# Side-chain swaps in a minibinder against a group II intron maturase domain

The target is a bacterial group II intron maturase-specific domain-containing protein.

Target sequence: MCNKALHRFKHRIKQLTGRSWGVSLAYRYRELRRYIVGWMNYFALSEYYRPVPELDEWLRRRMRCCYWKQWRWPRTKISHLVSLGVSLKEAIKTGVSSKGPYAMSRTPITQMAMNNEWLKAEGLVSIKDQWVRFHYPVSTA

Starting binder sequence: QRLAEIDRRYEAILDEFDEEYEELKRRLERGGGNSRRLRHAIRSYKIAKEVLREFRRAARRAAQ

Modelled complex:
Amino acid sequence: MCNKALHRFKHRIKQLTGRSWGVSLAYRYRELRRYIVGWMNYFALSEYYRPVPELDEWLRRRMRCCYWKQWRWPRTKISHLVSLGVSLKEAIKTGVSSKGPYAMSRTPITQMAMNNEWLKAEGLVSIKDQWVRFHYPVSTA
Amino acid sequence: QRLAEIDRRYEAILDEFDEEYEELKRRLERGGGNSRRLRHAIRSYKIAKEVLREFRRAARRAAQ
């Protein structure tokens, strides 16, 4: 719960979700899981988890930035949005936008397309899930 | 026919993009507002129309 510890956590997450970090998404997701699971041993000793939902929302937004940057060209962005269930009209309007990845990651269209369930299926760890797992472990007999 | 349905759908979207594009051009000609933002938006709609035509062509091929 120390502000200093939370700041260090966010700093490391920014490094692992940097748009210019030239590693595969699979490697990025593996490193994110390793760091978050390891950090939970320290943070989970605190019973006060007020920031956990906000951290997950922020982490998901950072990953949407990564996908937006990775898709690069408007045609590629539009194709992915359509495949994720966005209407053709909205996908084209969204995919040709000149706004940067961080601004685009907040739009309703990108949040609907790259939603929580999709990101989880892609491999993104949930900070909340790790907190729950730590405090309510399932016995493996 | 499926081709006629596809053409109708894509033409409706194209007409909407054309209306928005022409409105932006009128605003730029009047000299009001941020001309840089207007020129960027105009370029985006030009790209959007090109992409729409590509998607229409692909949809027509898939329906044949």

All structures and binding outcomes described here come from computation rather than measurement.

## Round 1: p.Lys49Ile

Binder Lys49, on helix 2, has no lasting contact with the target. How does p.Lys49Ile alter the way the binder recognises the target?

Predicted recognition is essentially unchanged, so the starting design remains the incumbent, the best design so far. Ile49 finds no partner either, which probably explains the tolerance, although binder Ile47 picks up a contact with target Pro74.

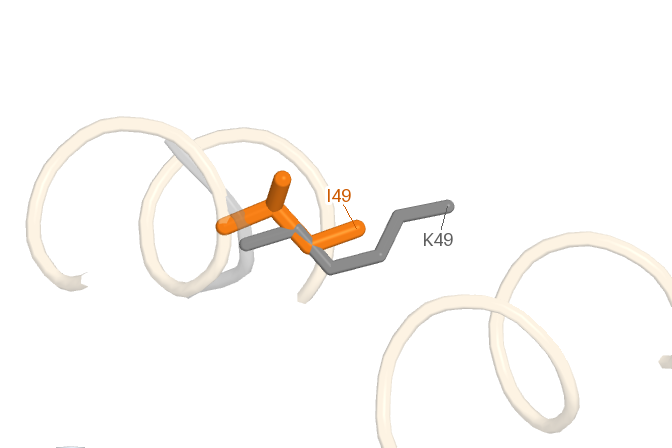
Close-up of p.Lys49Ile, with the old side chain gray and the new one orange; target residues, otherwise blue, are too distant to appear. In every panel, a dashed line is a polar contact in that particular model; a bond that most other predictions lack is treated as absent in the text.

## Round 2: p.Tyr10Lys

Binder Tyr10, on helix 1, rests against target Leu88. Does the p.Tyr10Lys variant lose or gain affinity relative to the incumbent?

It loses predicted affinity and is dropped. The variant cannot be placed reliably on the target, so its contacts are unknown. A charged, flexible lysine is probably a poorer cover for leucine than an aromatic ring.

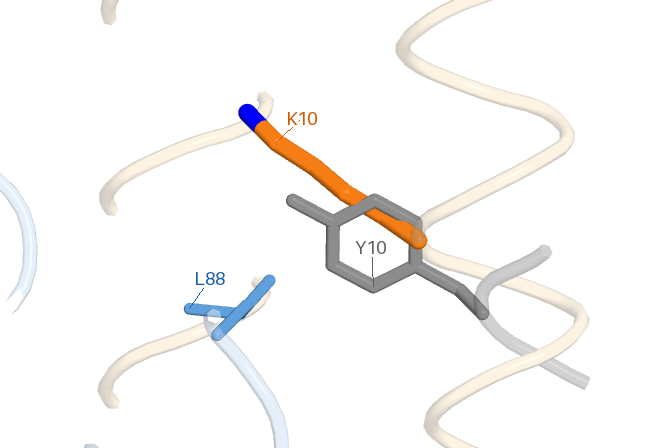
The p.Tyr10Lys swap beside target Leu88.

## Round 3: p.Ile47Val

Binder Ile47, on helix 2, only grazes target Val96. What change in predicted affinity results from p.Ile47Val?

Predicted affinity holds steady, and the incumbent stays. Val47 settles against target Val96, but the smaller side chain may bury too little surface for that contact to matter.

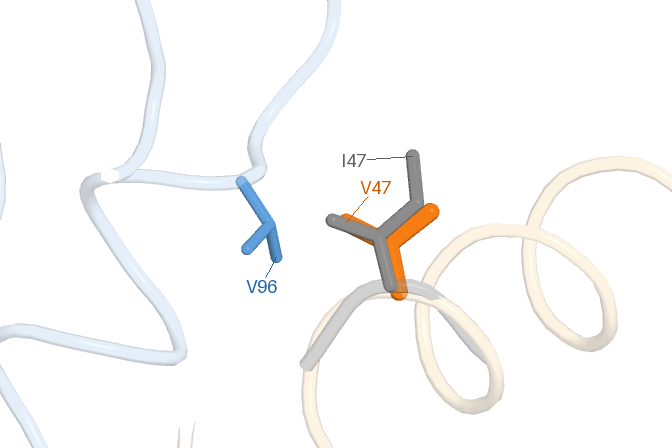
The p.Ile47Val swap beside target Val96.

## Round 4: p.Phe17Tyr

Binder Phe17, on helix 1, lies against target Lys89, Ile92 and Lys93. What does p.Phe17Tyr do to recognition?

Modelled recognition is much the same, so Phe17 stays. Of those three partners, Tyr17 keeps only Lys89, adding a hydrogen bond to its backbone. Elsewhere, binder Glu20 forms a salt bridge with target Lys89, binder Tyr45 meets target Lys93, and binder Val51 shifts from target Ile78 to Ile92. The gains and losses plausibly cancel.

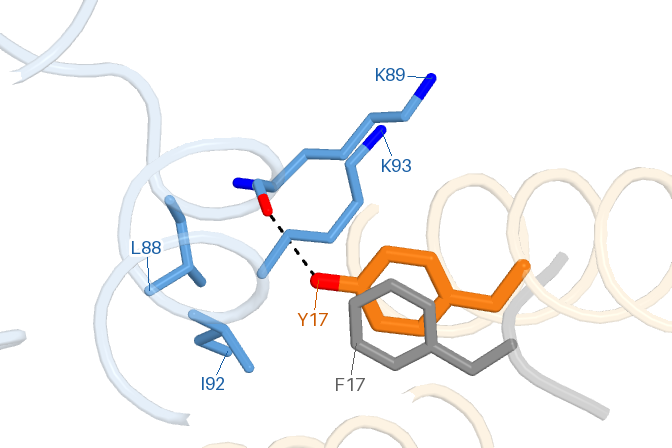
The p.Phe17Tyr swap with target Leu88, Lys89, Ile92 and Lys93.

## Round 5: p.Ile13Glu

Binder Ile13, on helix 1, nestles against target Leu88 and Lys89. Is affinity gained or lost with p.Ile13Glu?

A great deal of predicted affinity is lost, and the swap is discarded. No dependable bound structure emerges. Despite the nearby lysine, the likely problem is the cost of burying a carboxylate against leucine and the hydrocarbon stem of that lysine.

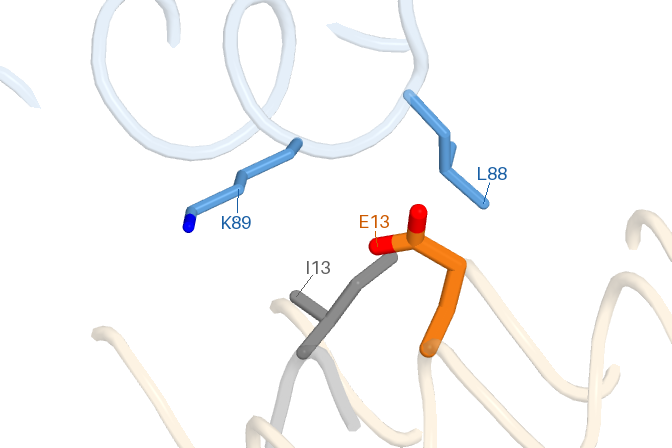
The p.Ile13Glu swap with target Leu88 and Lys89.

## Round 6: p.Ile13Trp

The incumbent still holds Ile13 against target Leu88 and Lys89. How does predicted affinity respond to p.Ile13Trp?

It falls, so isoleucine stays. The variant's placement is uncertain, but tryptophan may be too bulky here, suggesting that hydrophobic character alone is not enough.

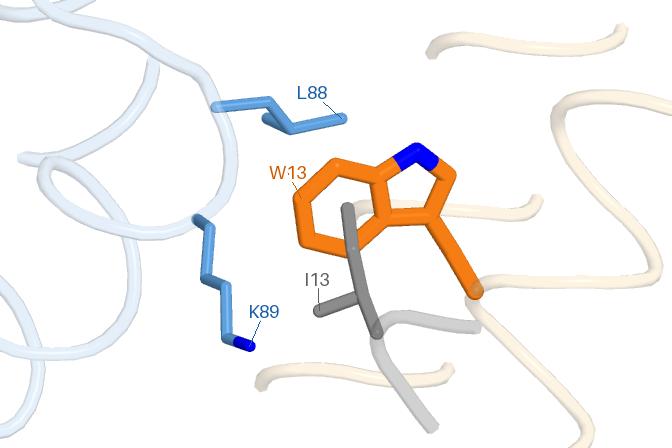
Target Leu88 and Lys89 alongside p.Ile13Trp.

## Round 7: p.Ile13Thr

How is recognition altered by p.Ile13Thr, which replaces the same binder isoleucine touching target Leu88 and Lys89?

Recognition is predicted to worsen, and the incumbent stands. Again there is no trustworthy arrangement to inspect. Threonine branches like isoleucine but is shorter and polar, so it probably covers the patch less well.

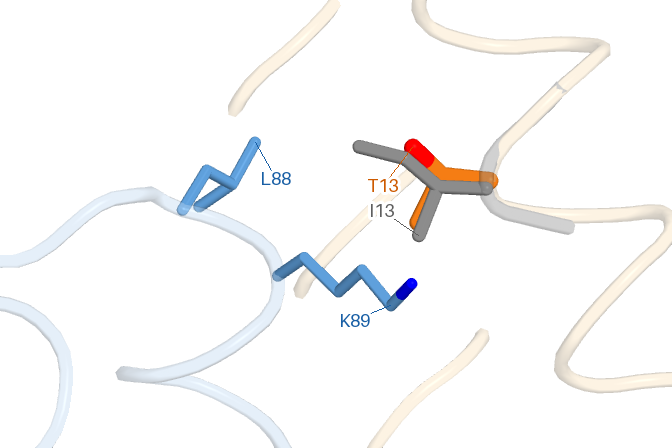
Close-up of p.Ile13Thr with target Leu88 and Lys89.

## Round 8: p.Phe17Asp

The ring of binder Phe17 spans target Lys89, Ile92 and Lys93. Does p.Phe17Asp lose or gain affinity against the incumbent?

It loses heavily in the prediction and is set aside, with its binding geometry unresolved. Aspartate might seem a match for two lysines, but it probably cannot replace the broad surface that phenylalanine or tyrosine offers.

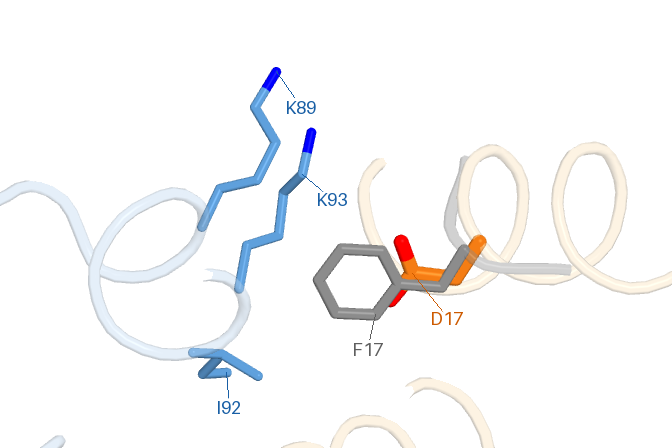
The p.Phe17Asp variant laid onto the earlier design's pose, with target Lys89, Ile92 and Lys93.

## Round 9: p.Ala12Glu

Binder Ala12, on helix 1, has no regular target partner. What happens to predicted affinity with p.Ala12Glu?

It stays about level, and the swap is not kept. Glu12 also remains free of the target, so its charge is presumably accommodated by water.

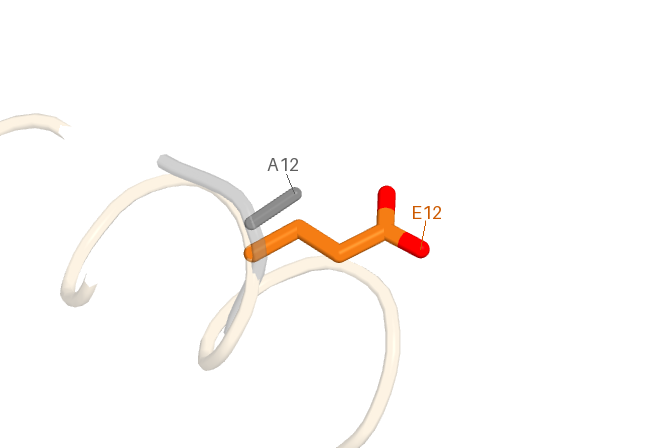
The p.Ala12Glu swap, with no target residue near enough to draw.

## Round 10: p.Glu54Arg

Binder Glu54, on helix 2, forms a salt bridge with target Arg75. How does p.Glu54Arg affect recognition?

Predicted recognition worsens, so Glu54 stays. The complex is too uncertain to reveal new contacts, but reversing the charge likely turns an attraction into a repulsion.

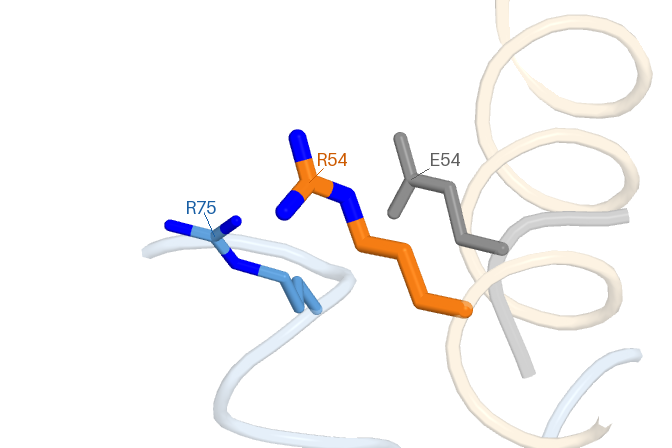
The p.Glu54Arg swap beside target Arg75.

## Round 11: p.Ile47Leu

Binder Ile47 still just brushes target Val96. Does p.Ile47Leu bring a loss or a gain of affinity?

It brings a predicted gain, and the variant becomes the incumbent. Leu47 sits against target Val96, binder Glu20 pairs with target Lys89, and binder Val51 leaves target Ile78. Valine reaches Val96 too without benefit, so leucine's different shape or greater preference for helices may be what counts.

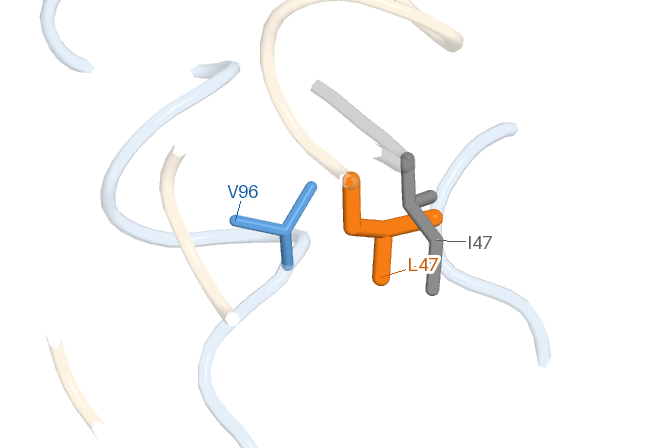
The p.Ile47Leu swap beside target Val96.

## Round 12: p.Ala59Arg

Binder Ala59, on helix 2, makes no persistent target contact. What change in predicted affinity follows p.Ala59Arg?

Predicted affinity falls, and the swap is dropped. Arg59 has no steady partner either. Binder Glu20 loses its salt bridge to target Lys89, while binder Ala48 gains contact with target Val96. These distant shifts do not clearly explain the decline.

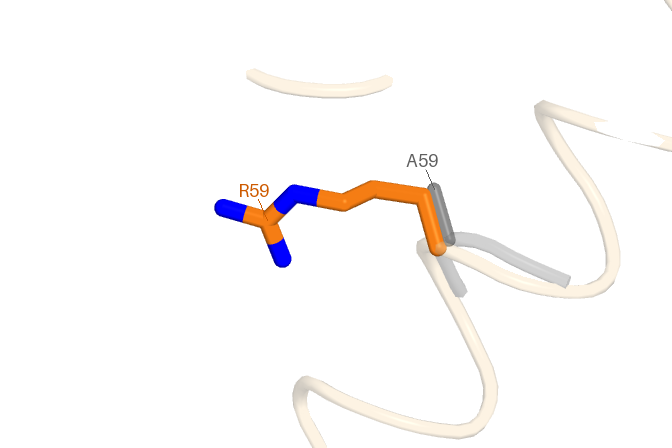
The p.Ala59Arg swap, with no target residue close enough to show.

## Round 13: p.Ser44Glu

Binder Ser44, on helix 2, makes only glancing contact with target Val96. How does p.Ser44Glu change the way the target is recognised?

Modelled recognition improves, and Glu44 joins Leu47 in the incumbent. The longer side chain lies along target Val96 and Ser97 and hydrogen-bonds to both the backbone and side chain of target Ser98. Reaching this loop seems to outweigh the loss of binder Glu20's salt bridges to target Lys89 and Lys93.

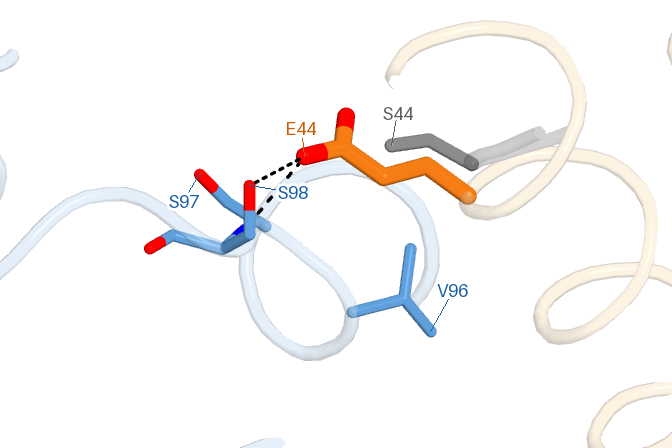
The p.Ser44Glu swap with target Val96, Ser97 and Ser98.

## Round 14: p.Phe55Tyr

In the incumbent, Phe55 on helix 2 leans on target Arg75 and Ile78. Does the p.Phe55Tyr variant gain or lose affinity?

It gains predicted affinity and is carried forward. Tyr55 touches target Ile78 and Leu88, while binder Val51 adds contacts with target Arg75 and Ile92. No hydrogen bond to the target appears for the new hydroxyl, so the benefit may come from a snugger local fit.

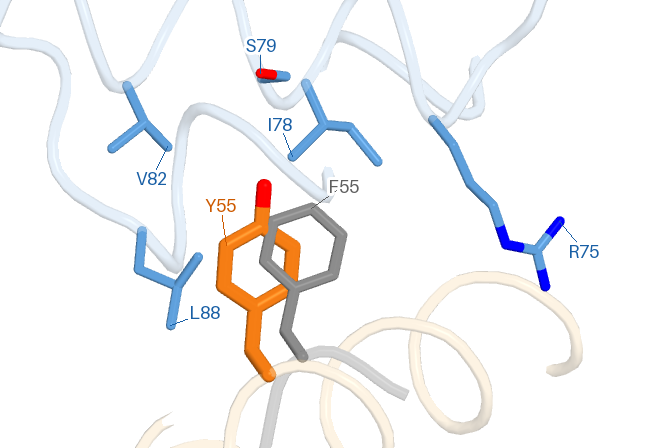
The p.Phe55Tyr swap with target Arg75, Ile78, Ser79, Val82 and Leu88.

## Round 15: p.Arg9Glu

Binder Arg9, on helix 1, lacks a stable target contact. Where does p.Arg9Glu leave predicted affinity?

It holds roughly steady, and the incumbent is retained. Glu9 is equally unengaged, probably the reason this charge reversal is tolerated.

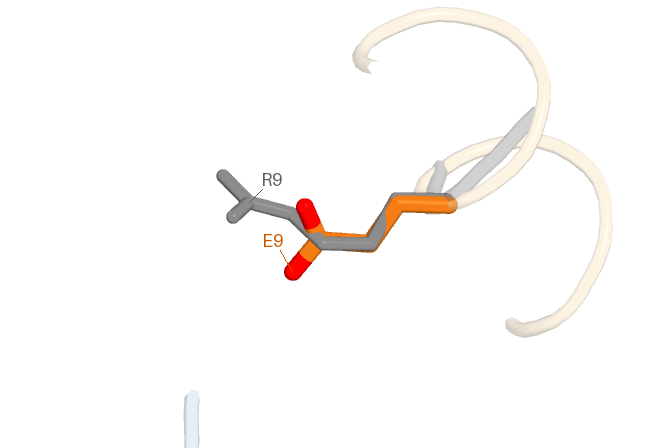
The p.Arg9Glu swap, with no target residue within drawing range.

## Round 16: p.Arg39Ala

Binder Arg39, on helix 2, does not consistently touch the target. How does p.Arg39Ala alter recognition?

Predicted recognition is about the same, so Arg39 stays. Ala39 makes no lasting contact either. Binder Glu20 regains salt bridges to target Lys89 and Lys93, which suggests that those pairings add little on their own.

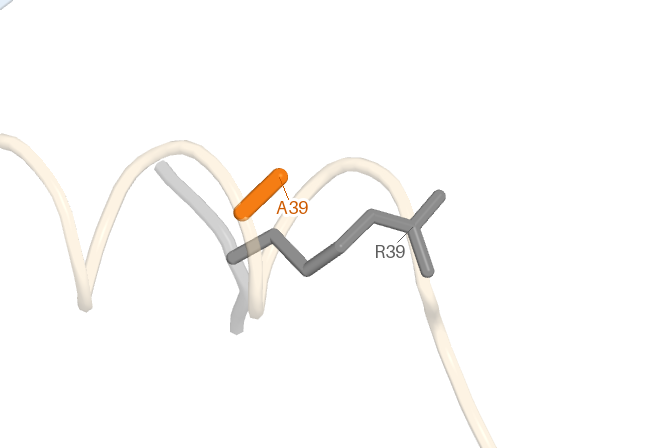
The p.Arg39Ala swap, with no target residue near enough to appear.

## The design with p.Ser44Glu/p.Ile47Leu/p.Phe55Tyr

The best design overall carries p.Ser44Glu/p.Ile47Leu/p.Phe55Tyr. It is predicted to bind far better than the starting design, and its interface is modelled with confidence.

Final binder sequence: QRLAEIDRRYEAILDEFDEEYEELKRRLERGGGNSRRLRHAIREYKLAKEVLREYRRAARRAAQ

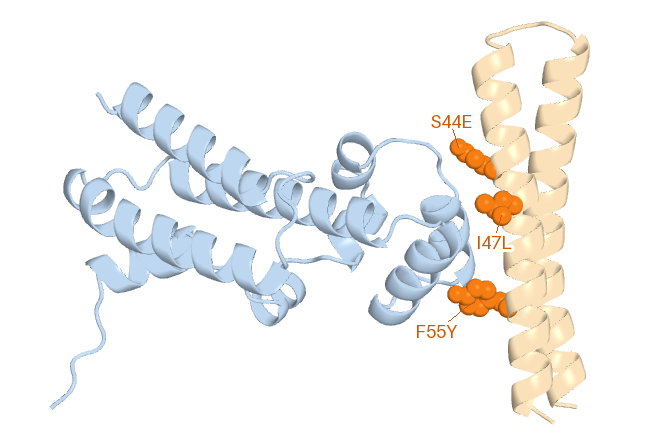
The whole final complex, with the target pale blue, the binder pale orange and the side chains that differ from the start as orange spheres.

## What does this target want from a binder?

On binder helix 1, the predictions favor nonpolar cover for target Leu88, Lys89, Ile92 and Lys93: tyrosine at position 10, isoleucine at 13 and an aromatic ring at 17. Binder Glu16 adds a salt bridge to target Lys89, though no swap tests its value.

On helix 2, they favor glutamate at 44 to reach the target's Ser97–Ser98 loop, leucine at 47 against target Pro74 and Val96, glutamate at 54 opposite target Arg75, and tyrosine at 55 against target Ile78 and Leu88. Binder Ala48, Val51 and Leu52, also untested, complete the hydrophobic face.

The predictions disfavor lysine at binder position 10, bulky or polar replacements at 13, arginine at 54 or 59, and above all acidic side chains at 13 and 17, even with target lysines close by. None of the swaps at positions away from the interface brings a predicted gain.